# Designing a minibinder against a DUF7344 protein

## The target and its site

The target was a DUF7344 domain-containing protein from the archaeal family Haladaptataceae, and the sequence used may be a single domain of it.

Target sequence: MKTPNDQQTLSPDTVFDVLRNPRRQFVLAYLRQQNHPVTLTELARQTTAWEADVPVSEVDEESMKPVYTSLSHAQLPKLVDHGLLEYTSDDRRTVDTTGRMRILEADFDFTALVEPQRYYTE

The binder was a helical miniprotein of 73 residues.

Starting sequence: SSRRRMRRARRQILRQVIRFLSRWLREHSDGDELSREVFRALQEILRLSENEEIPLEDLFDRLREVVQLGFGQ

This is the structural model for those sequences.
Amino acid sequence: MKTPNDQQTLSPDTVFDVLRNPRRQFVLAYLRQQNHPVTLTELARQTTAWEADVPVSEVDEESMKPVYTSLSHAQLPKLVDHGLLEYTSDDRRTVDTTGRMRILEADFDFTALVEPQRYYTE
Amino acid sequence: SSRRRMRRARRQILRQVIRFLSRWLREHSDGDELSREVFRALQEILRLSENEEIPLEDLFDRLREVVQLGFGQ
């Protein structure tokens, strides 16, 4: 039987499962930076660019395919199972972070994985 | 670059995981201080994190072992 605090605390199991994979770390960091739902295709493109250390404009469809498959079948389901993400469409093609993500962020800073967001300049 | 960002994040995240785990063990195991053995194991994992050839998953497997050690296993 779960305690009343399961959604408000982190366990080592959640921390270890979530953070042991750099792709998962990046997905969480990217989604929190965007602060809105993101399509699986956009996540795959951004993740592919990040892992290859290339501009997003240089990502082609063939390099995205294995990343998309990994996100769809392995990484996103794991993050959803831990309650950090939720699917925001019935076809599971759009995801967003949950409030539980703020609990993770109280202990873990992911900003080193992403470039600072620019709000005011070109 | 992403690779430089990944290296920085690797060390930072592992420090944060070790800090989290230290707090969690104090709250959820016998006694209110970490044993010398647990502390040394955590320091060794942090030292190993400087070696990028060691897969991150292996460092997290070692962290899971420290949880067992903290409960007197």

The site on the target combined a hydrophobic face, including Pro12, Val15, Phe16, Leu19, Phe108, Phe110 and Leu113, with charged residues such as Arg20, Asp53, Asp107 and Glu115. Binder helix 1 ran from the target's Trp50 to its Pro12, while helix 3 lay over Phe16 and Arg20.

All structures and binding outcomes here were computed, not measured. Each variant was made from, and compared with, the best design so far, called the incumbent. Edits always refer to the binder.

## Helices 1 and 3 across the hydrophobic face

The first variant carried Arg23Ser and Phe60Ile, and its predicted binding deteriorated sharply. In helix 1, Arg23 had formed a salt bridge with the target's Asp107, whereas serine made no lasting contact. In helix 3, Phe60 had spanned the target's Phe16, Leu19 and Arg20, but the smaller isoleucine missed Leu19. Either loss could have contributed, and the starting design remained the incumbent.

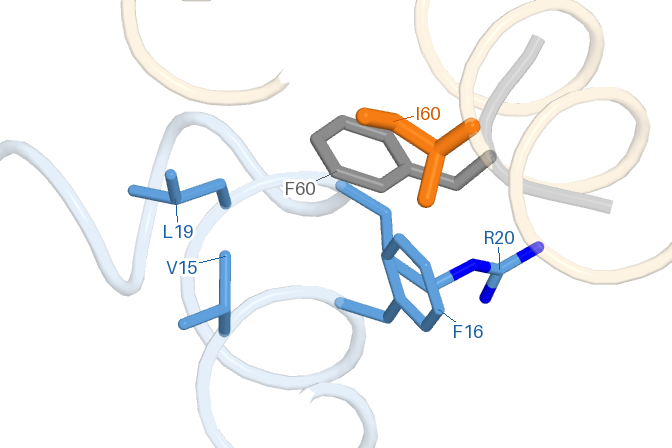
Phe60Ile near the target's Val15, Phe16, Leu19 and Arg20, with the old side chain gray, the new one orange and target residues blue. Dashes in these pictures mark polar contacts in a single prediction; the discussion ignores those that don't recur across predictions.

With Ile13Leu and Asp61Glu, modelled binding stayed about where it was. Leucine in helix 1 kept the target's Gln25 and Phe110 and exchanged Leu19 for Phe108. In helix 3, the longer glutamate lost the salt bridge that Asp61 had made with the target's Arg20, which suggested that this pairing was dispensable here. Neither edit was kept.

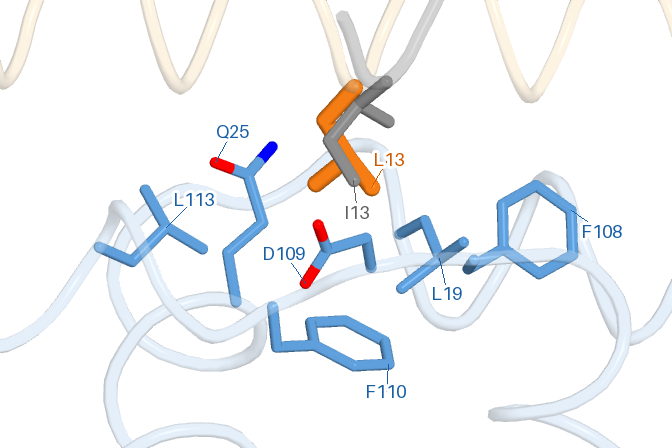
Ile13Leu beside the target's Leu19, Gln25, Phe108 and Phe110.

Ser2Asp with Phe20Tyr was expected to leave the complex essentially unchanged. Ser2, at the start of helix 1, had hydrogen-bonded to the target's Trp50 backbone and to Asp53; aspartate instead put a like charge near Asp53. Farther along, tyrosine retained Phe20's contacts with the target's Val15 and Phe108, gave up Ser11 and Pro12, reached Asp107 and hydrogen-bonded to the Leu10 backbone. Gains and losses may have balanced, and the incumbent stood.

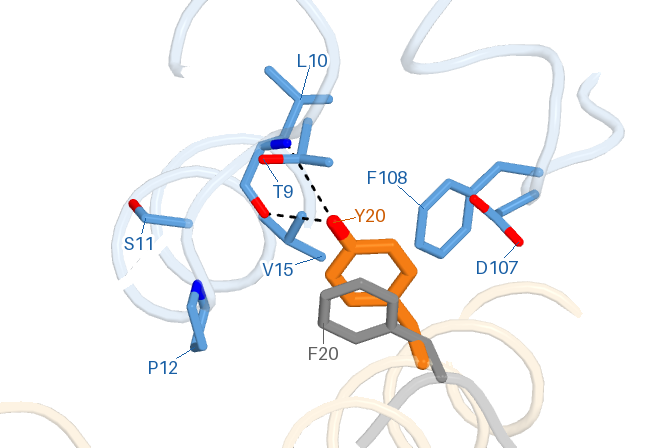
Phe20Tyr among the target's Leu10, Pro12, Val15, Asp107 and Phe108.

There was reason to expect that Glu57Tyr and Phe60Leu, both in helix 3, made binding weaker. Glu57 had rested against the target's Arg20 and hydrogen-bonded to it through the binder backbone, while tyrosine only grazed it. Leu60 reached the target's Leu19 and Arg20 but not Phe16. Like isoleucine, it covered only part of what the aromatic ring had covered, a possible reason for the decline. The variant was dropped.

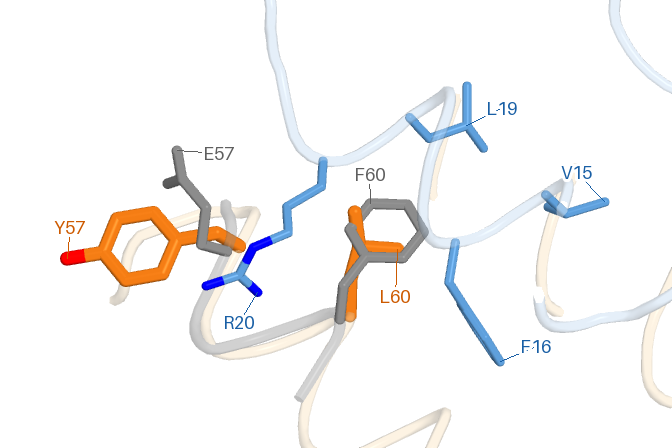
Phe60Leu and Glu57Tyr facing the target's Phe16, Leu19 and Arg20.

In the model, Arg8Leu and Leu21Phe in helix 1 rendered the binder less sticky toward the target. Arg8 had only brushed the target's Ala112, and leucine had no regular partner. Phe21 met the same target residues as Leu21, Pro12 and Phe16, so its bulk bought no new partners. These contacts did not explain the decline, and both edits were discarded.

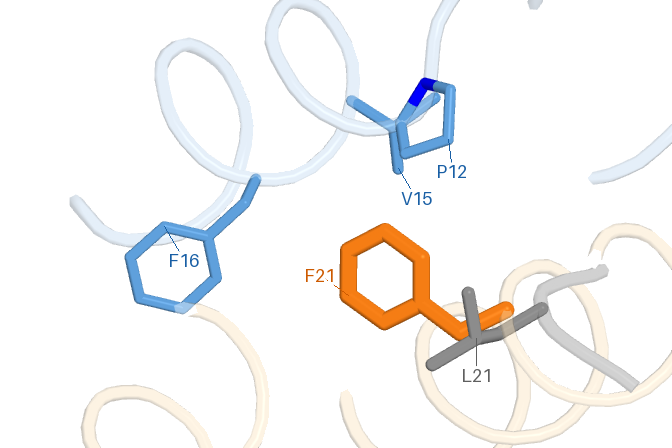
Leu21Phe beside the target's Pro12, Val15 and Phe16.

## The binder's ends and outer positions

The sequence containing Arg5Ile and Phe20Ile was predicted to bind far more loosely. Arg5, early in helix 1, had lain along the target's Ala112 to Glu115 and formed a salt bridge with Glu115. The binder shifted on the target, and Ile5 met Pro116 and Tyr120 instead. Ile20 touched the target's Asp107 and Phe108 but lost Leu10, Ser11, Pro12 and Val15. Altering two separate footholds on one helix may have let it slide. The incumbent was retained.

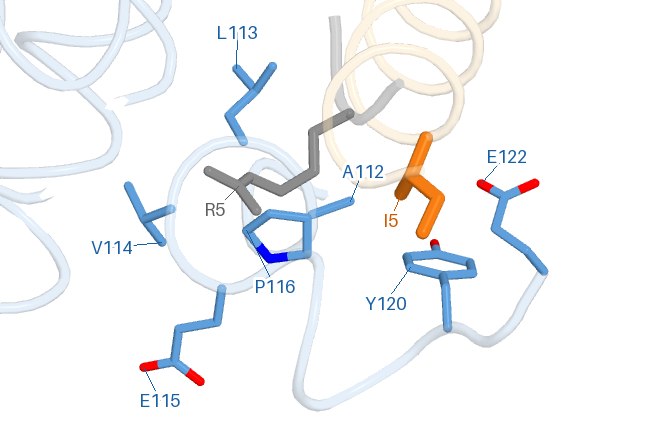
Arg5Ile near the target's Ala112 to Pro116 and Tyr120.

For Met6Ile and Glu65Pro, the computed result was that binding improved. Isoleucine in helix 1 lay against the target's Trp50, as methionine had, and position 65 in helix 3 had no persistent target contact before or after. Binder Ser2 lost its hydrogen bonds, but Arg3 gained a salt bridge with the target's Asp53, and Arg5 and Ala9 made new contacts with Ala112. Helix 1 may have settled more favorably, although neither edit could be credited alone, and proline usually disrupts a helix. This variant became the incumbent.

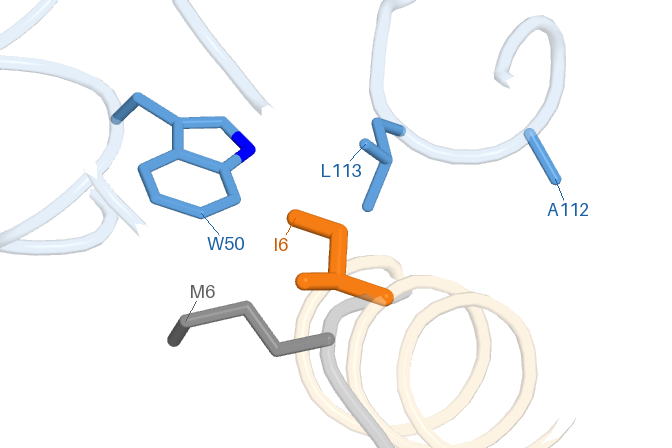
Met6Ile with the target's Trp50, Ala112 and Leu113.

When Ser2Gly and Ile6Val were introduced, predicted binding hardly moved. Ser2 by then only skimmed the target's Asp53 and Glu115, so glycine had little to lose. Valine, one carbon smaller than isoleucine, still reached the target's Trp50, suggesting that a small branched side chain sufficed. The incumbent kept Ser2 and Ile6.

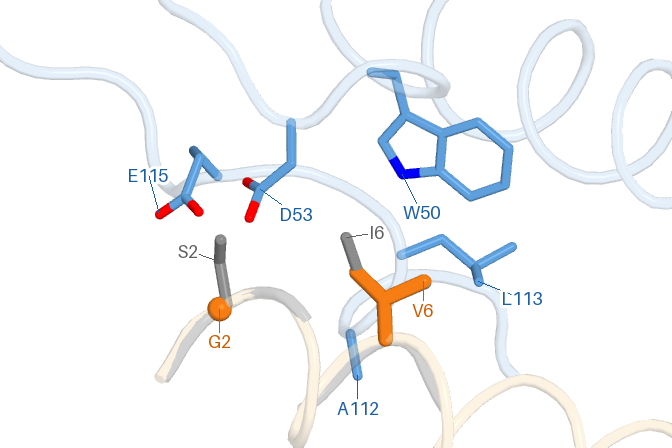
Ile6Val and Ser2Gly near the target's Trp50, Asp53 and Glu115.

Ser2Gly paired with Gln73Asn was expected to leave the complex about as strong as before. Glycine shed serine's marginal contacts. In the C-terminal loop, Gln73 had lacked a regular partner, and asparagine made only glancing contact with the target's Asp13. Both positions appeared peripheral, and neither edit was adopted.

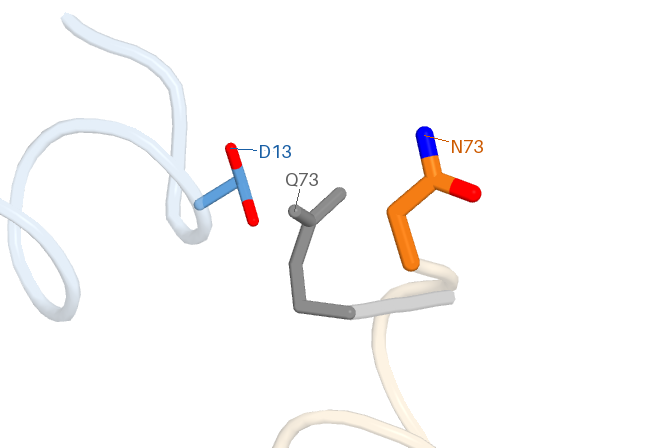
Gln73Asn near the target's Asp13.

## Positions facing Leu19, Arg20 and Gln25

The model gave reason to expect that Arg10Asn and Arg64Glu made binding stronger. In helix 1, Arg10 had leaned on the target's Pro22; asparagine instead hydrogen-bonded to Gln25, pairing amide with amide. In helix 3, Arg64, which initially paired with the target's Asp13, sat in the incumbent close to the like charge of Arg20. Glutamate formed a salt bridge with Arg20 and preserved the contact with Phe16.

Binder Asp61 also regained its bridge to Arg20, and Ile13 and Phe60 recovered the target's Leu19 and Phe16, respectively, although Arg3 lost its bridge. Turning repulsion into attraction was a plausible cause, but its effect could not be separated from that of Asn10. Both edits entered the new incumbent.

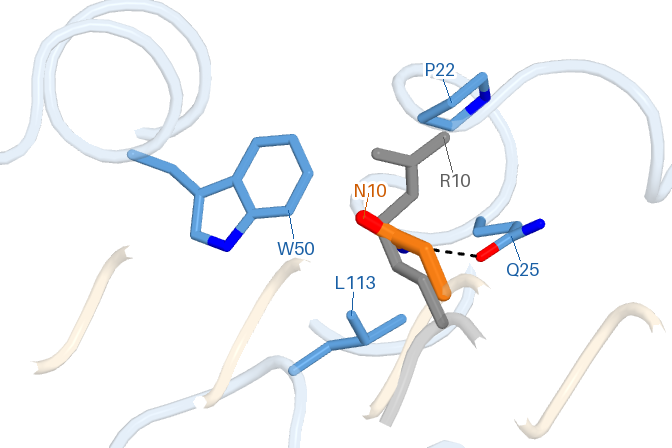
Arg10Asn among the target's Pro22, Gln25, Trp50 and Leu113.

Ile13Val and Phe60Trp rendered the binder no more or less sticky in the prediction. Valine lost the target's Leu113 but held Leu19, Gln25 and Phe110. Tryptophan covered the target's Phe16, Leu19 and Arg20 just as phenylalanine had, supporting the inference that position 60 suited a broad aromatic ring. The incumbent did not change.

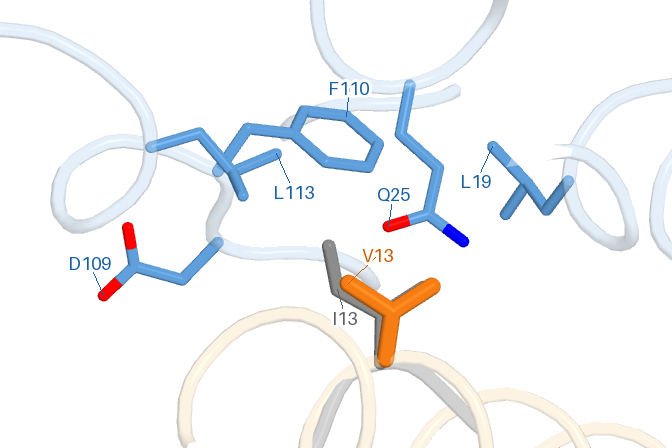
Ile13Val beside the target's Leu19, Gln25, Phe110 and Leu113.

The sequence containing Phe60Trp and Arg62Leu bound with much the same modelled tightness. Tryptophan again kept phenylalanine's partners. Position 62 in helix 3 stayed clear of the target with either side chain, which probably explained why removing its charge mattered little. Neither edit was carried forward.

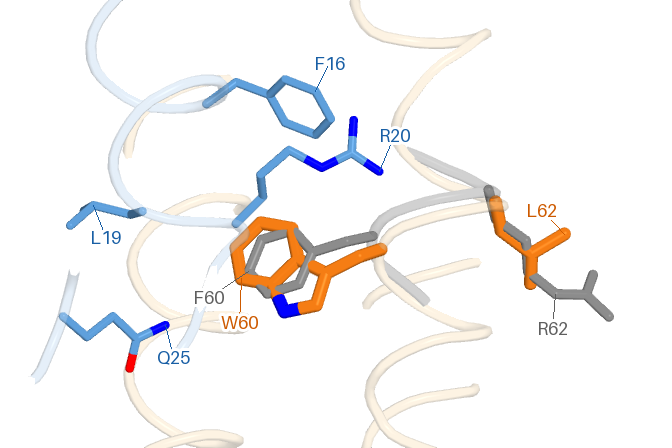
Phe60Trp and Arg62Leu, with the target's Phe16, Leu19, Arg20 and Gln25.

## Around Val15 and the target's N-terminus

For Asn10Gln with Phe20Ile, predicted binding deteriorated. The longer glutamine lost Asn10's hydrogen bond to the target's Gln25 and merely brushed its surroundings. Ile20 kept the target's Asp107 and Phe108 but again missed Val15, which both phenylalanine and tyrosine had reached. Binder Gln16 also lost its hydrogen bond to the target's Asp109 backbone. Side-chain reach may have mattered at both edited positions, and the variant was set aside.

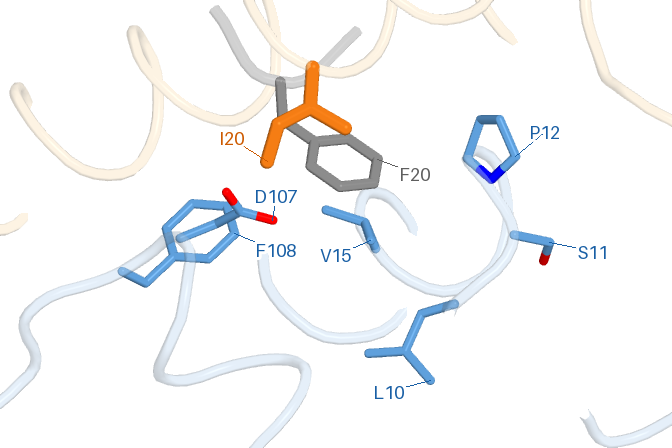
Phe20Ile near the target's Val15, Asp107 and Phe108.

With Val17Gln and Val67Arg, computed binding got much worse. Val17 in helix 1 had nestled among the target's Val15, Leu19 and Phe108; glutamine lost Leu19 and brought a polar amide into nonpolar surroundings. In helix 3, Arg67 retained valine's contact with the target's Phe16 but placed a positive charge near Arg20. Binder Phe60 also lost Phe16 and Leu19. Poorly accommodated polarity and charge repulsion were both plausible causes, and the incumbent kept its valines.

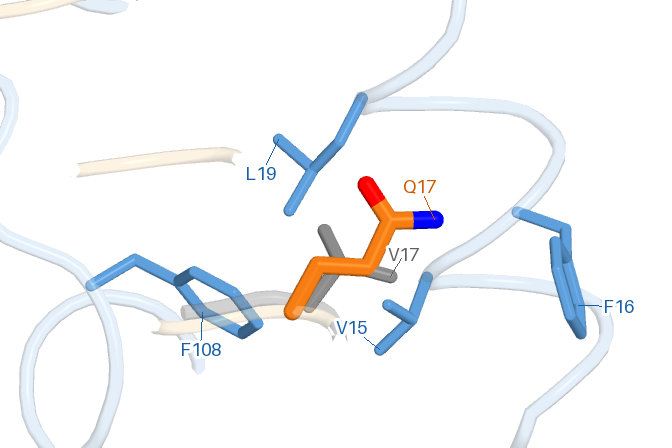
Val17Gln among the target's Val15, Phe16, Leu19 and Phe108.

His28Tyr with Phe60Trp was expected to leave the complex largely unchanged. His28, late in helix 1, had made no sustained contact. Tyrosine lay against the target's Lys2 and Pro4, with a hydrogen bond between its backbone and that of Lys2, while Trp60 preserved the usual contacts. The target's N-terminal segment may have been too mobile to offer much gain. The edits were not retained.

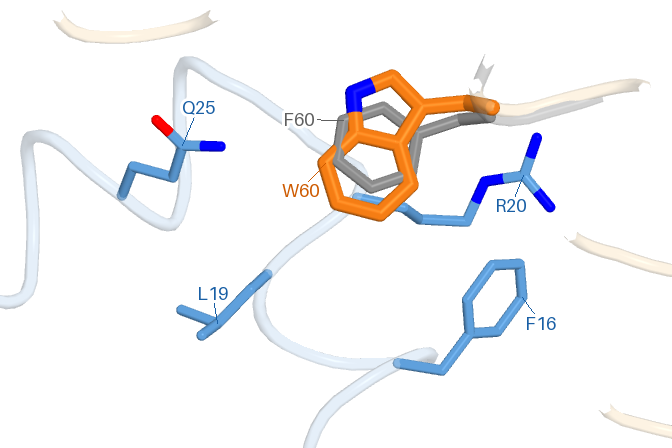
Phe60Trp facing the target's Phe16, Leu19, Arg20 and Gln25.

There was reason to expect that Ile13Val and His28Tyr made binding neither stronger nor weaker. Valine again gave up only the target's Leu113. Tyr28 again reached the target's Lys2 and Pro4, and binder Trp24 added Pro4 and Ser11. Extending the interface at this edge brought no evident benefit, so the incumbent stayed.

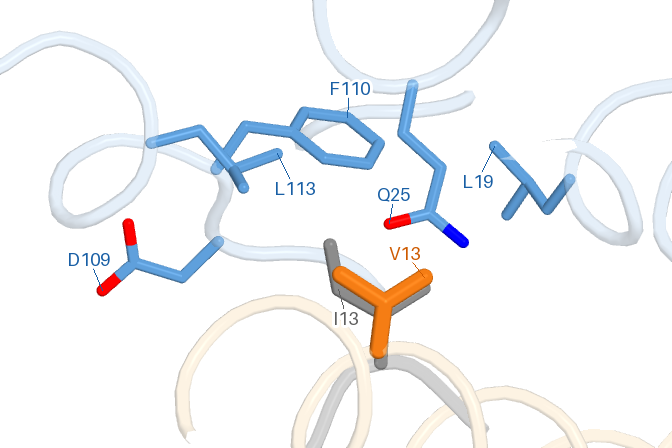
Ile13Val with the target's Leu19, Gln25, Phe110 and Leu113.

## The interface as a whole

The best design carried Met6Ile, Arg10Asn, Arg64Glu and Glu65Pro. It was predicted to bind better than the starting design, and its interface was modelled with confidence.

Final sequence: SSRRRIRRANRQILRQVIRFLSRWLREHSDGDELSREVFRALQEILRLSENEEIPLEDLFDRLEPVVQLGFGQ

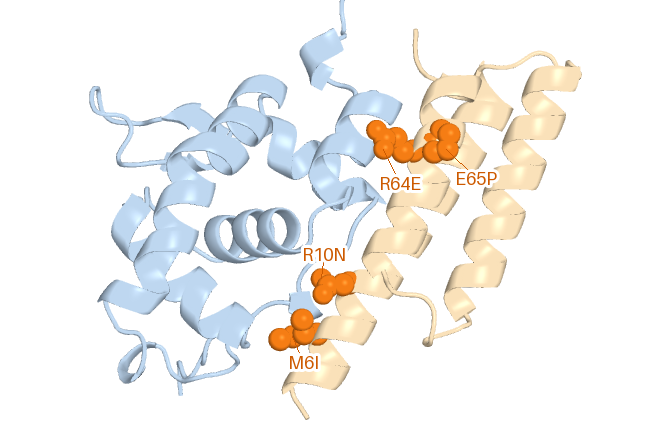
The final complex, with the target pale blue, the binder pale orange and side chains that differ from the start as orange spheres.

Because edits came in pairs, the preferences of single positions remained inferences. The predictions favored a hydrophobic core with aromatic rings at binder positions 20 and 60: phenylalanine or tyrosine against the target's Val15 and Phe108, and phenylalanine or tryptophan across its Phe16, Leu19 and Arg20. Around these, they favored aliphatic residues at binder positions 6, 13, 17, 21 and 67, with some latitude in size at 6 and 13.

At the rim, the favored arrangement placed binder Glu64 and Asp61 against the target's Arg20, Asn10 against Gln25, Gln16 against the Asp109 backbone, Arg23 against Asp107 and Arg5 beside Ala112. The predictions argued against aliphatic replacements for the two core aromatics, polar groups in the hydrophobic center and positive charge near the target's Arg20, and they offered little reward for extra contacts at the target's N-terminus.